# Editing a nanobody against an Hsp20/alpha crystallin family protein

The target is an Hsp20/alpha crystallin family protein from Bacillota.

Target sequence: MTSKFDFFPRPNALVELLRMLDDNAPFRYRRVPVDVHETGQEVVVEADLPGWKKEALSLRLAGRVLHISGTRKVGEQTGQDYFRSERRLSEFNEEVELPATVLDQNIKARLEQGVLVIRLQKAQREEGQEIVIE

Starting nanobody, numbered sequentially rather than by an antibody scheme: QVQLVESGGGSAQPGGSLRLSCAVSGSKYIDYIVGWFRQAPGKQRELVARIQFLLEDTNYADSVKGRFTISRDNGWNTVYLQSNSLKPEDSAVYYCNVDIPDALLGSSYDYWGQGTQVTVSS

This is the structural model for those sequences.
């Protein structure tokens, strides 16, 4: 009988592996499309995030890498078999390398029609630490 | 480590104005939610206004709609609360709050300023 099975969590490496492979491991199949280009004084990053709300997004700048990530609830329906399923992304993390060092001030961003657009101003040198009266 | 510097509090006459400032520094996150909360003696802390800093989304408590305006300055990572038509009921300690969601951790970081007193004389 499976009553003890119902009480006991499944111990083992398989459970740990499945957890690691579940939402985070298949990230290479769930990448958010991202374009990066430069204009004169700016670096422009565009990311396709249809159906994402602004508050579900996390934007972080570390050196020349822009981290765009998000977490949301999906799939409240159960028992459905999808013949093809590419829209049910509950979380993502994109590390976007920038072609230039950018300032962490005067950043502009908008999320419209499912597209996140971030505009960053270029810097002449590394901006890892600001000694500015803030 | 995130630091919040609040300023702009003080005294005003009824019908007057004050501008509160909250400067956010030390954050690796370039977008976050900034809220102004207030607490009068003997009362619970209440939300006054909030703004999502970079993607811009604002909300106001009903008690301040039309009188208070929350805004931001991209250049200095500063959020302002312009408080007009002040009433004695607006007297309180005003707190800046920064809420930073971290999708990778499945959580959020919550930071509070030390508070700045606003006093509206009767």
């Amino acid at each position: 009988m499976t009553s003890k099975f119902d009480f006991f969590p499944r111990p083992n490496a398989l459970v740990e592996l499945l957890r690691m492979l579940d939402d985070n491991a298949p990230f290479r199949y769930r990448r958010v499309p991202v374009d990066v280009h430069e204009t004169g004084q700016e670096v422009v990053v565009e990311a396709d995030l249809p159906g994402w709300k602004k508050e579900a997004l996390s934007l972080r700048l570390a050196g020349r890498v822009l981290h765009i990530s998000g977490t949301r609830k999906v799939g409240e329906q159960t028992g459905q078999d999808y013949f093809r399923s590419e829209r049910r992304l509950s979380e993502f993390n994109e590390e976007v390398e920038l072609p230039a060092t950018v300032l962490d001030q005067n950043i502009k961003a908008r999320l419209e029609q499912g597209v996140l657009v971030i505009r960053l101003q270029k810097a002449q040198r590394e901006e890892g630490q600001e000694i500015v009266i803030e | 480590q995130v630091q919040l510097v609040e300023s702009g509090g003080g005294s005003a006459q009824p019908g007057g104005s004050l501008r509160l400032s909250c400067a956010v520094s030390g954050s690796k996150y370039i977008d976050y939610i900034v809220g102004w909360f207030r607490q009068a003696p003997g009362k619970q802390r209440e939300l006054v206004a909030r703004i999502q800093f970079l993607l811009e989304d604002t909300n106001y408590a009903d008690s301040v709609k039309g009188r208070f305006t929350i805004s931001r300055d991209n250049g200095w990572n500063t959020v302002y609360l312009q408080s007009n038509s002040l009433k004695p009921e607006d007297s309180a300690v005003y707190y800046c709050n920064v809420d930073i969601p971290d999708a990778l951790l499945g959580s959020s970081y919550d930071y509070w300023g030390q508070g700045t007193q606003v006093t509206v004389s009767s």

All structures and binding effects described here are computed, not measured.

## Trial 1: K28→T

Binder K28, in CDR1, rests against target R60 and forms a backbone-to-backbone hydrogen bond with target L61. With threonine in its place, computed binding goes up, and this variant becomes the working design.

T28 makes the same contacts, so they do not explain the gain. One possibility is that removing a positive charge beside target R60 relieves some repulsion, while the hydrogen bond, which uses no side-chain atoms, survives.

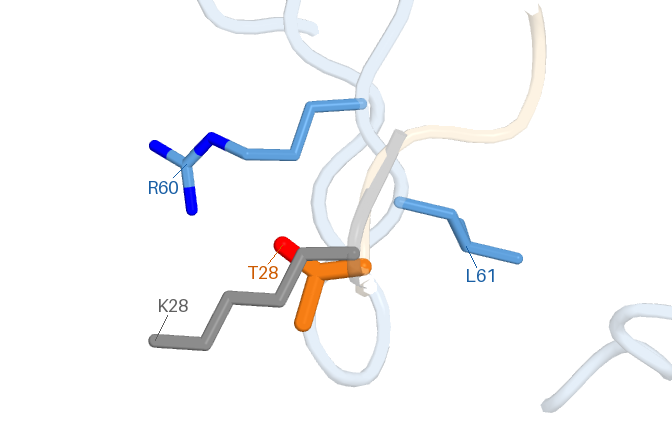
K28→T beside target R60 and L61, with the old side chain gray, the new one orange and target residues blue. Each close-up shows one of several predicted models, with close polar atoms joined by dashes; the text goes by what most predictions agree on, which may be fewer bonds.

## Trial 2: Q52→W + L55→N

In CDR2, binder Q52 lies against target K54 and hydrogen-bonds to its backbone. Binder L55 touches target K54, A109 and R110, and its backbone also bonds to that lysine. The pair of edits comes out far behind in the prediction and is dropped.

No reliable binding geometry emerges. Tryptophan may be too bulky, or asparagine too polar to replace leucine, but the two effects cannot be separated.

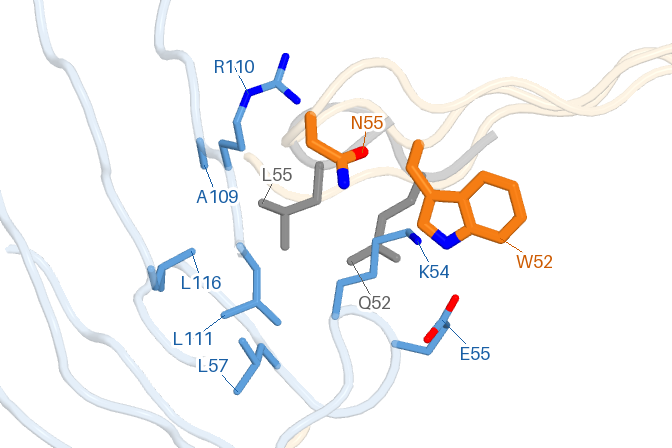
Q52→W + L55→N near target K54, E55, A109 and R110.

## Trial 3: T28→I + L104→F

Both edits add nonpolar bulk: at binder T28, beside target R60 and L61, and at binder L104, a CDR3 residue touching target N93. Computed binding goes down sharply, so the working design stands.

The nanobody's placement becomes uncertain, leaving no contacts to interpret. Crowding at either position is possible, but that is only a guess.

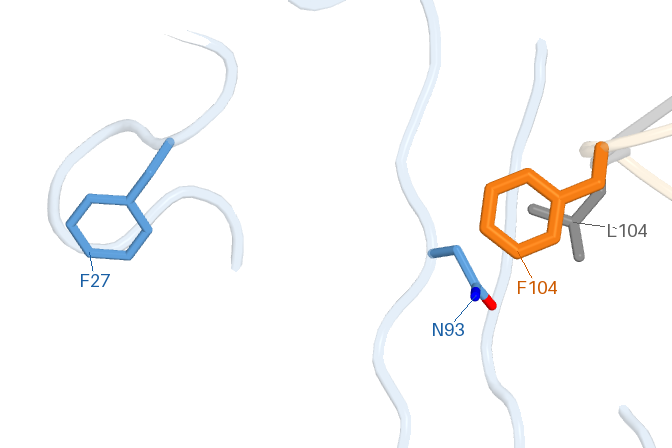
L104→F with target F27 and N93.

## Trial 4: L55→F + P101→T

Binder L55 sits against target K54, A109 and R110, while binder P101, in CDR3, hydrogen-bonds through its backbone to target S58. This variant comes out ahead in the prediction, and both edits join the working design.

F55 gives up leucine's backbone bond to target K54, but keeps its neighbors and also reaches target L59 and L116. T101 retains the bond to target S58. Elsewhere, binder D57 gains a salt bridge with target K54 and is no longer close to the like-charged target E55. Binder R72 takes over from binder N74 in bonding to the backbone of target I107, and N74 loses its packing against target N106.

The aromatic ring plausibly fills a hydrophobic patch better than leucine does, although neither edit can be credited alone.

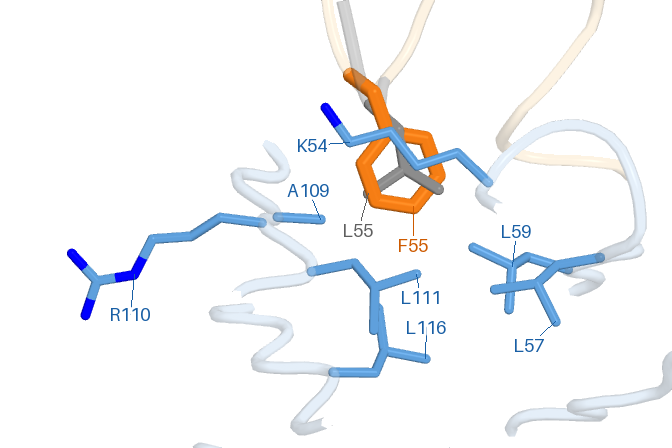
L55→F among target K54, L59, A109, R110 and L116.

## Trial 5: T101→L + S108→T

Binder T101 engages target S58 only through its backbone, and binder S108 has no lasting contact with the target. Computed binding goes up, and both edits are carried forward.

L101 preserves the hydrogen bond and now packs against target A56, S58 and T71; nearby, binder A103 also settles against T71. Binder T108 still makes no consistent contact. Added packing around the leucine is therefore the likelier explanation, though the edits are not tested apart.

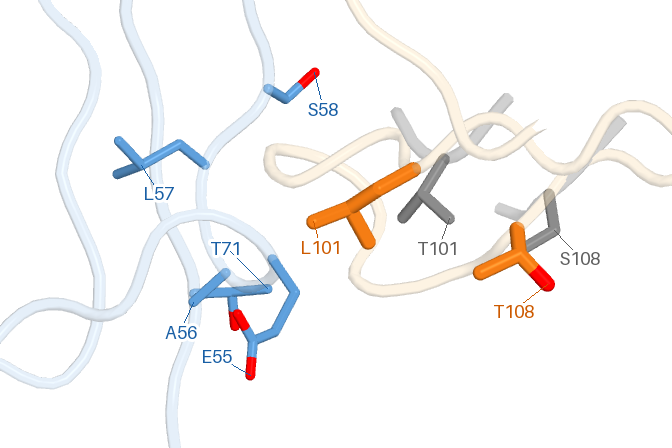
T101→L + S108→T, shown with target A56, S58 and T71.

## Trial 6: E56→G + L104→A

These edits trim binder E56, a CDR2 residue without a regular target partner, and binder L104, which leans on target N93. The prediction comes out about level, and neither edit is kept.

G56 likewise finds no partner, and A104 only grazes target S69. Unless opposite effects cancel, neither original side chain seems to contribute much.

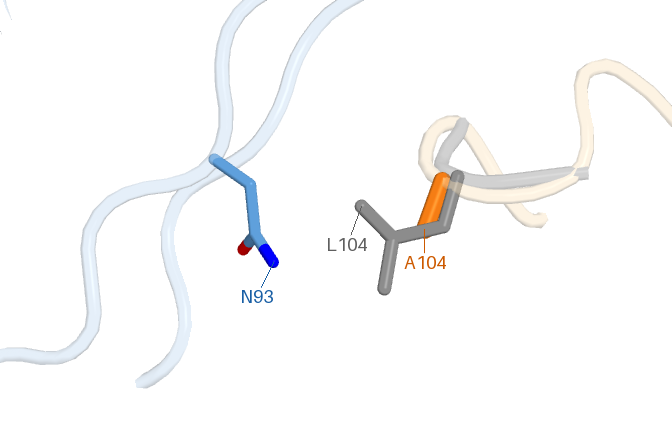
L104→A next to target N93.

## Trial 7: T28→A + Y29→V

Binder T28 and Y29 both lie against target R60, and each receives a smaller side chain. The variant falls far behind the working design in the prediction and is set aside.

The modelled complex is too uncertain to inspect. Shrinking both neighbors may strip packing from the arginine, whose flat charged group often pairs well with an aromatic ring such as tyrosine's.

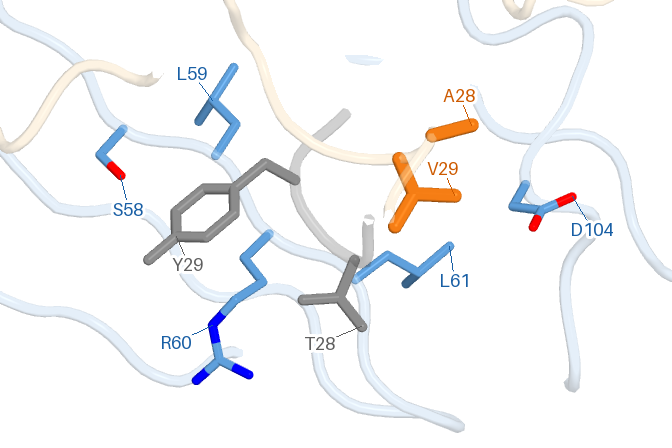
T28→A + Y29→V laid onto the earlier design's pose, near target L59, R60 and L61.

## Trial 8: T28→S + D31→L

Serine removes a methyl group from binder T28, beside target R60 and L61. Leucine replaces binder D31, a CDR1 residue touching target L59. A large drop in computed binding follows, and the edits are discarded.

Pairing leucine with leucine sounds reasonable, yet no dependable pose results. The aspartate may help shape its loop, or the lost methyl may matter; there are no contacts to decide between them.

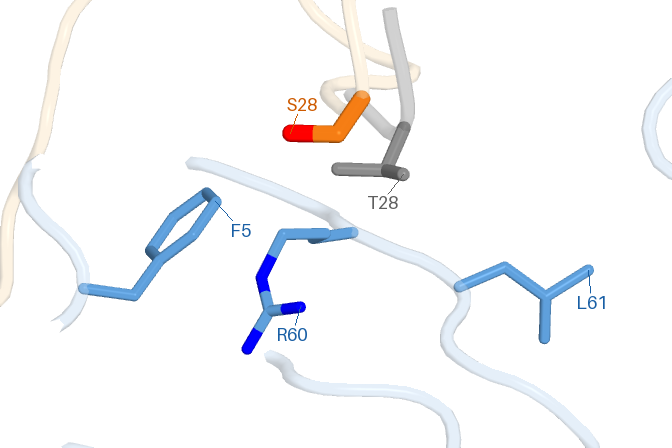
T28→S with target F5, R60 and L61.

## Trial 9: L104→A

Binder L104, against target N93, is now shortened by itself. Computed binding is essentially unchanged, and the working design keeps leucine.

A104 just brushes target S69 and N93. This single edit supports the reading of trial 6: the leucine's contact seems to add little. A residue can touch the target without carrying the interface.

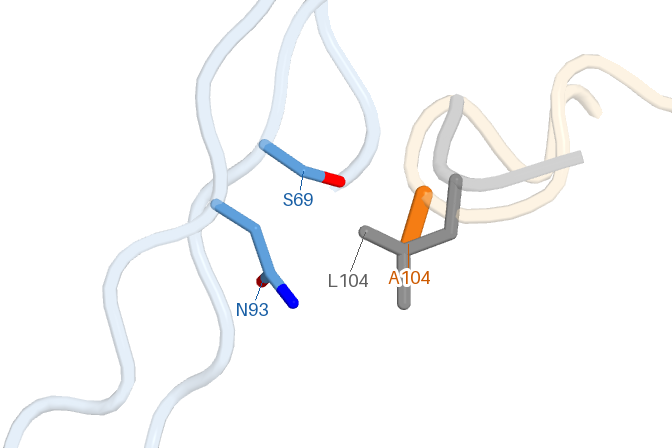
L104→A near target S69 and N93.

## Trial 10: L54→V + F55→E

Binder L54, in CDR2, contacts target I107 and A109, while binder F55 spans target K54, L59, A109, R110 and L116. In the prediction this pair lands far behind, so the working design stays as it is.

The binding geometry cannot be trusted. Although glutamate might seem suited to target K54 and R110, it would also bring a charge toward the target's leucines, where shedding water is costly. The shorter valine could lose packing as well.

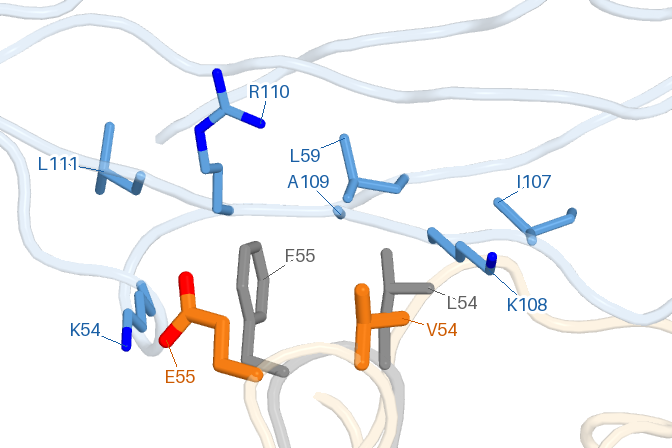
L54→V + F55→E laid onto the earlier design's pose, with target K54, L59, I107, A109 and R110.

## Trial 11: D31→Q + L101→I

Binder D31 touches target L59, and binder L101 covers target A56, S58 and T71. Computed binding goes down steeply, and neither edit is adopted.

Q31 still touches target L59 and adds a backbone-to-backbone bond with it. I101 keeps its other contacts but misses target T71, perhaps because isoleucine branches closer to the backbone. Binder Q52 also switches its hydrogen bond from the backbone of target K54 to target E55. Either loss could outweigh the new bonds.

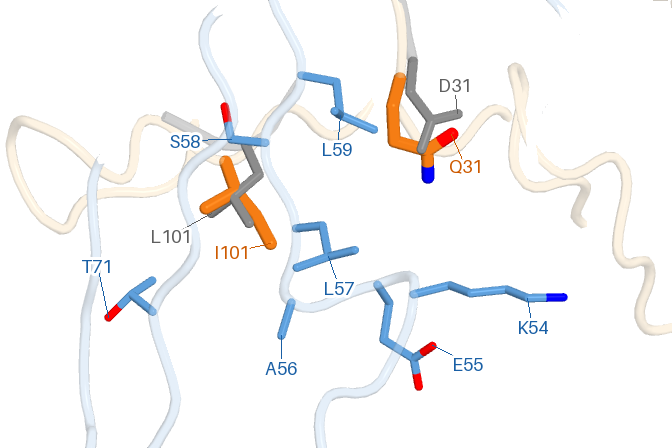
D31→Q + L101→I alongside target A56, S58, L59 and T71.

## Trial 12: Q52→P + L54→I

Proline replaces binder Q52, which packs against target K54 and bonds to its backbone. Isoleucine replaces binder L54, beside target I107 and A109. The result trails far behind in the prediction and is not retained.

P52 has no stable target contact. I54 keeps leucine's neighbors, reaches target L59 and forms a backbone bond with target A109, while binder D31 gains contacts with target S58 and L59. Losing the glutamine's interactions, or constraining the backbone with proline, probably costs more than these additions return.

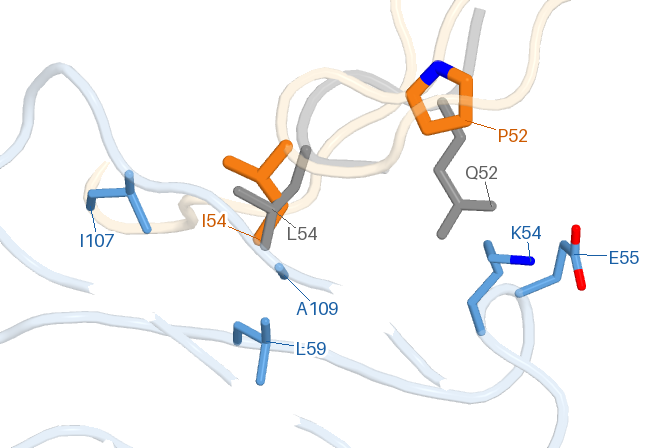
Q52→P + L54→I near target K54, L59, I107 and A109.

## Trial 13: Q52→E

Binder Q52, the partner of target K54, exchanges its amide for a carboxylate of nearly the same shape. Computed binding goes down by a wide margin, and glutamine stays.

E52 loses the contacts with target K54 and sits near the negative target E55. Binder L101 also loses touch with target T71. Charged glutamate cannot donate a hydrogen bond to a backbone carbonyl as glutamine can, so a lost bond plus repulsion is the likely cause. Because this edit stands alone, the effect traces to position 52.

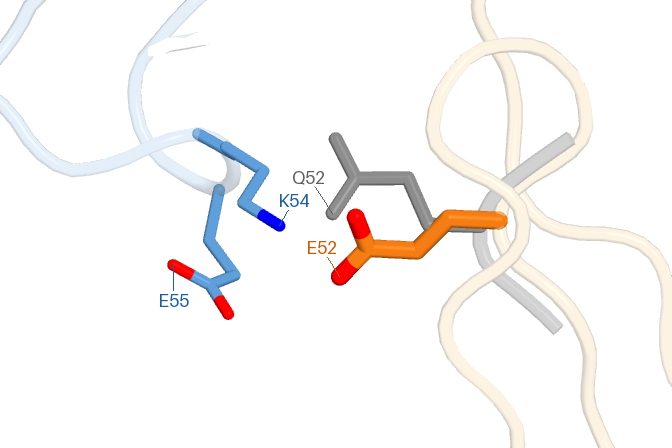
Q52→E beside target K54 and E55.

## Trial 14: T28→S + F55→W

Binder T28, next to target R60 and L61, gets smaller, while binder F55, reaching target L59 and L116 among others, gets larger. The variant comes out far behind in the prediction and is dropped.

S28 preserves threonine's contacts. W55 gains target L111 but loses target L59. Binder D31 also parts from L59, and binder Q52 loses its hold on target K54. The larger ring may displace its neighbors, although serine, also present in trial 8, could share responsibility.

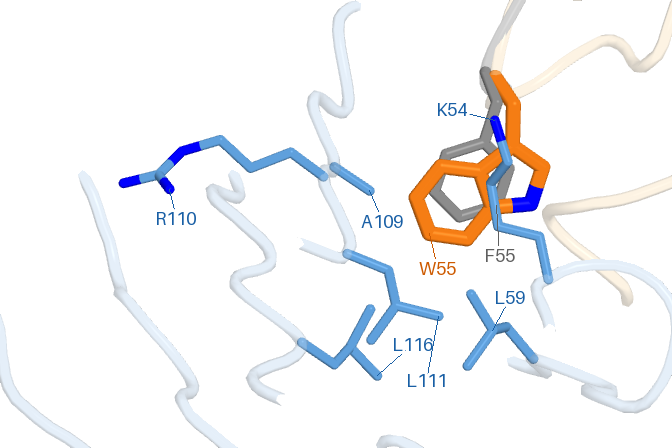
F55→W, with the old binder laid onto the new pose, among target K54, L59, L111 and L116.

## Trial 15: L54→I + F55→L

Binder L54, against target I107 and A109, changes its branching, and binder F55, whose contacts include target L59 and L116, returns to leucine. Computed binding goes down, though less steeply than in the previous trial, and the working design is unchanged.

I54 touches the same residues as before. L55 recovers its backbone bond to target K54 but falls short of target L59 and L116, and binder N74 regains its earlier contacts. This fits the idea that phenylalanine's reach matters, although isoleucine may also contribute.

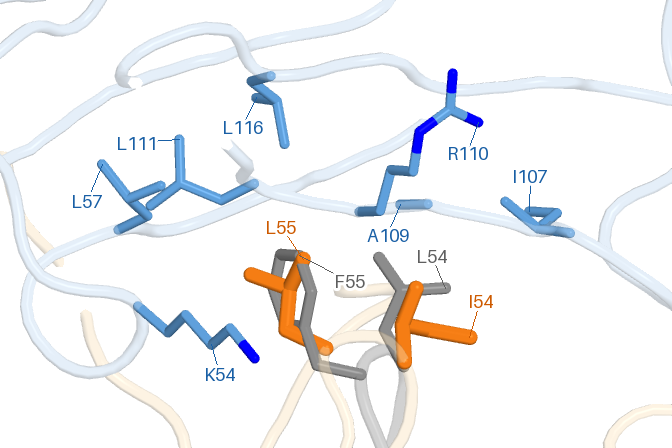
L54→I + F55→L with target K54, I107, A109, R110 and L116.

## Trial 16: T28→F + Q52→D

An aromatic ring replaces binder T28, beside target R60 and L61, and a short acid replaces binder Q52, bonded to target K54. The prediction puts this pair far behind, and neither edit is kept.

No credible pose is found. Aspartate probably shares glutamate's drawbacks from trial 13, while the effect of phenylalanine remains unknown.

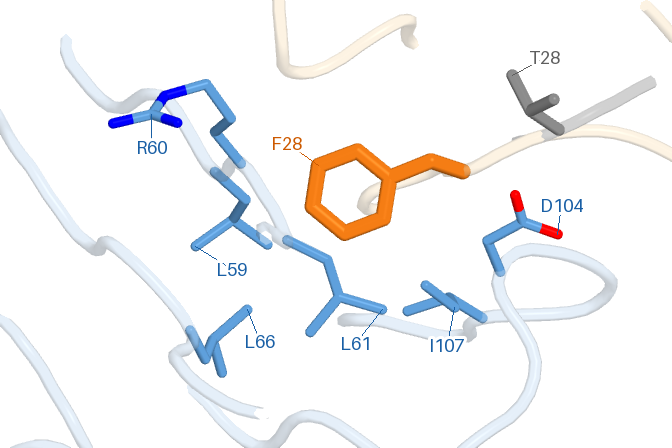
T28→F near target L59, R60, L61 and I107.

## The resulting design

The best design overall is the one from trial 5, carrying K28→T + L55→F + P101→L + S108→T. It comes out far ahead of the starting nanobody in the prediction, and its interface is modelled with confidence.

Final sequence: QVQLVESGGGSAQPGGSLRLSCAVSGSTYIDYIVGWFRQAPGKQRELVARIQFLFEDTNYADSVKGRFTISRDNGWNTVYLQSNSLKPEDSAVYYCNVDILDALLGSTYDYWGQGTQVTVSS

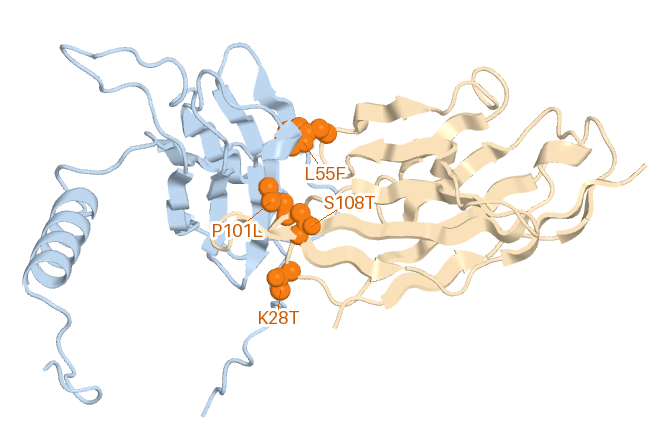
The whole final complex, with the target pale blue, the binder pale orange and side chains that differ from the start as orange spheres.

## What this target wants from a binder

In CDR1, the predictions favor backbone pairing with a target strand: binder T28 bonds to target L61, and binder I30 to target L59. Threonine is preferred over lysine at binder position 28, beside target R60. Binder Y29 and D31 are safest retained, though each is changed only alongside another edit.

In CDR2, they favor a neutral hydrogen-bond donor, glutamine, at binder position 52, facing the backbone of target K54. Binder L54 and F55 supply nonpolar packing across target L59, I107, A109 and L116, and the acidic binder D57 pairs with target K54. Framework residues R72, N74 and G75 add hydrogen bonds to the target loop at N106 and I107.

In CDR3, the favored design has leucine at binder position 101, packing with binder A103 around target T71. Binder position 104 tolerates alanine, and position 108 has no evident interface role.

The clearest thing to avoid is negative charge at binder position 52, near target E55. Paired edits also caution against proline or tryptophan there, polar or oversized side chains at binder position 55, and isoleucine at 101. Throughout, the predictions favor added packing that leaves binder Q52's hydrogen bond to target K54 in place.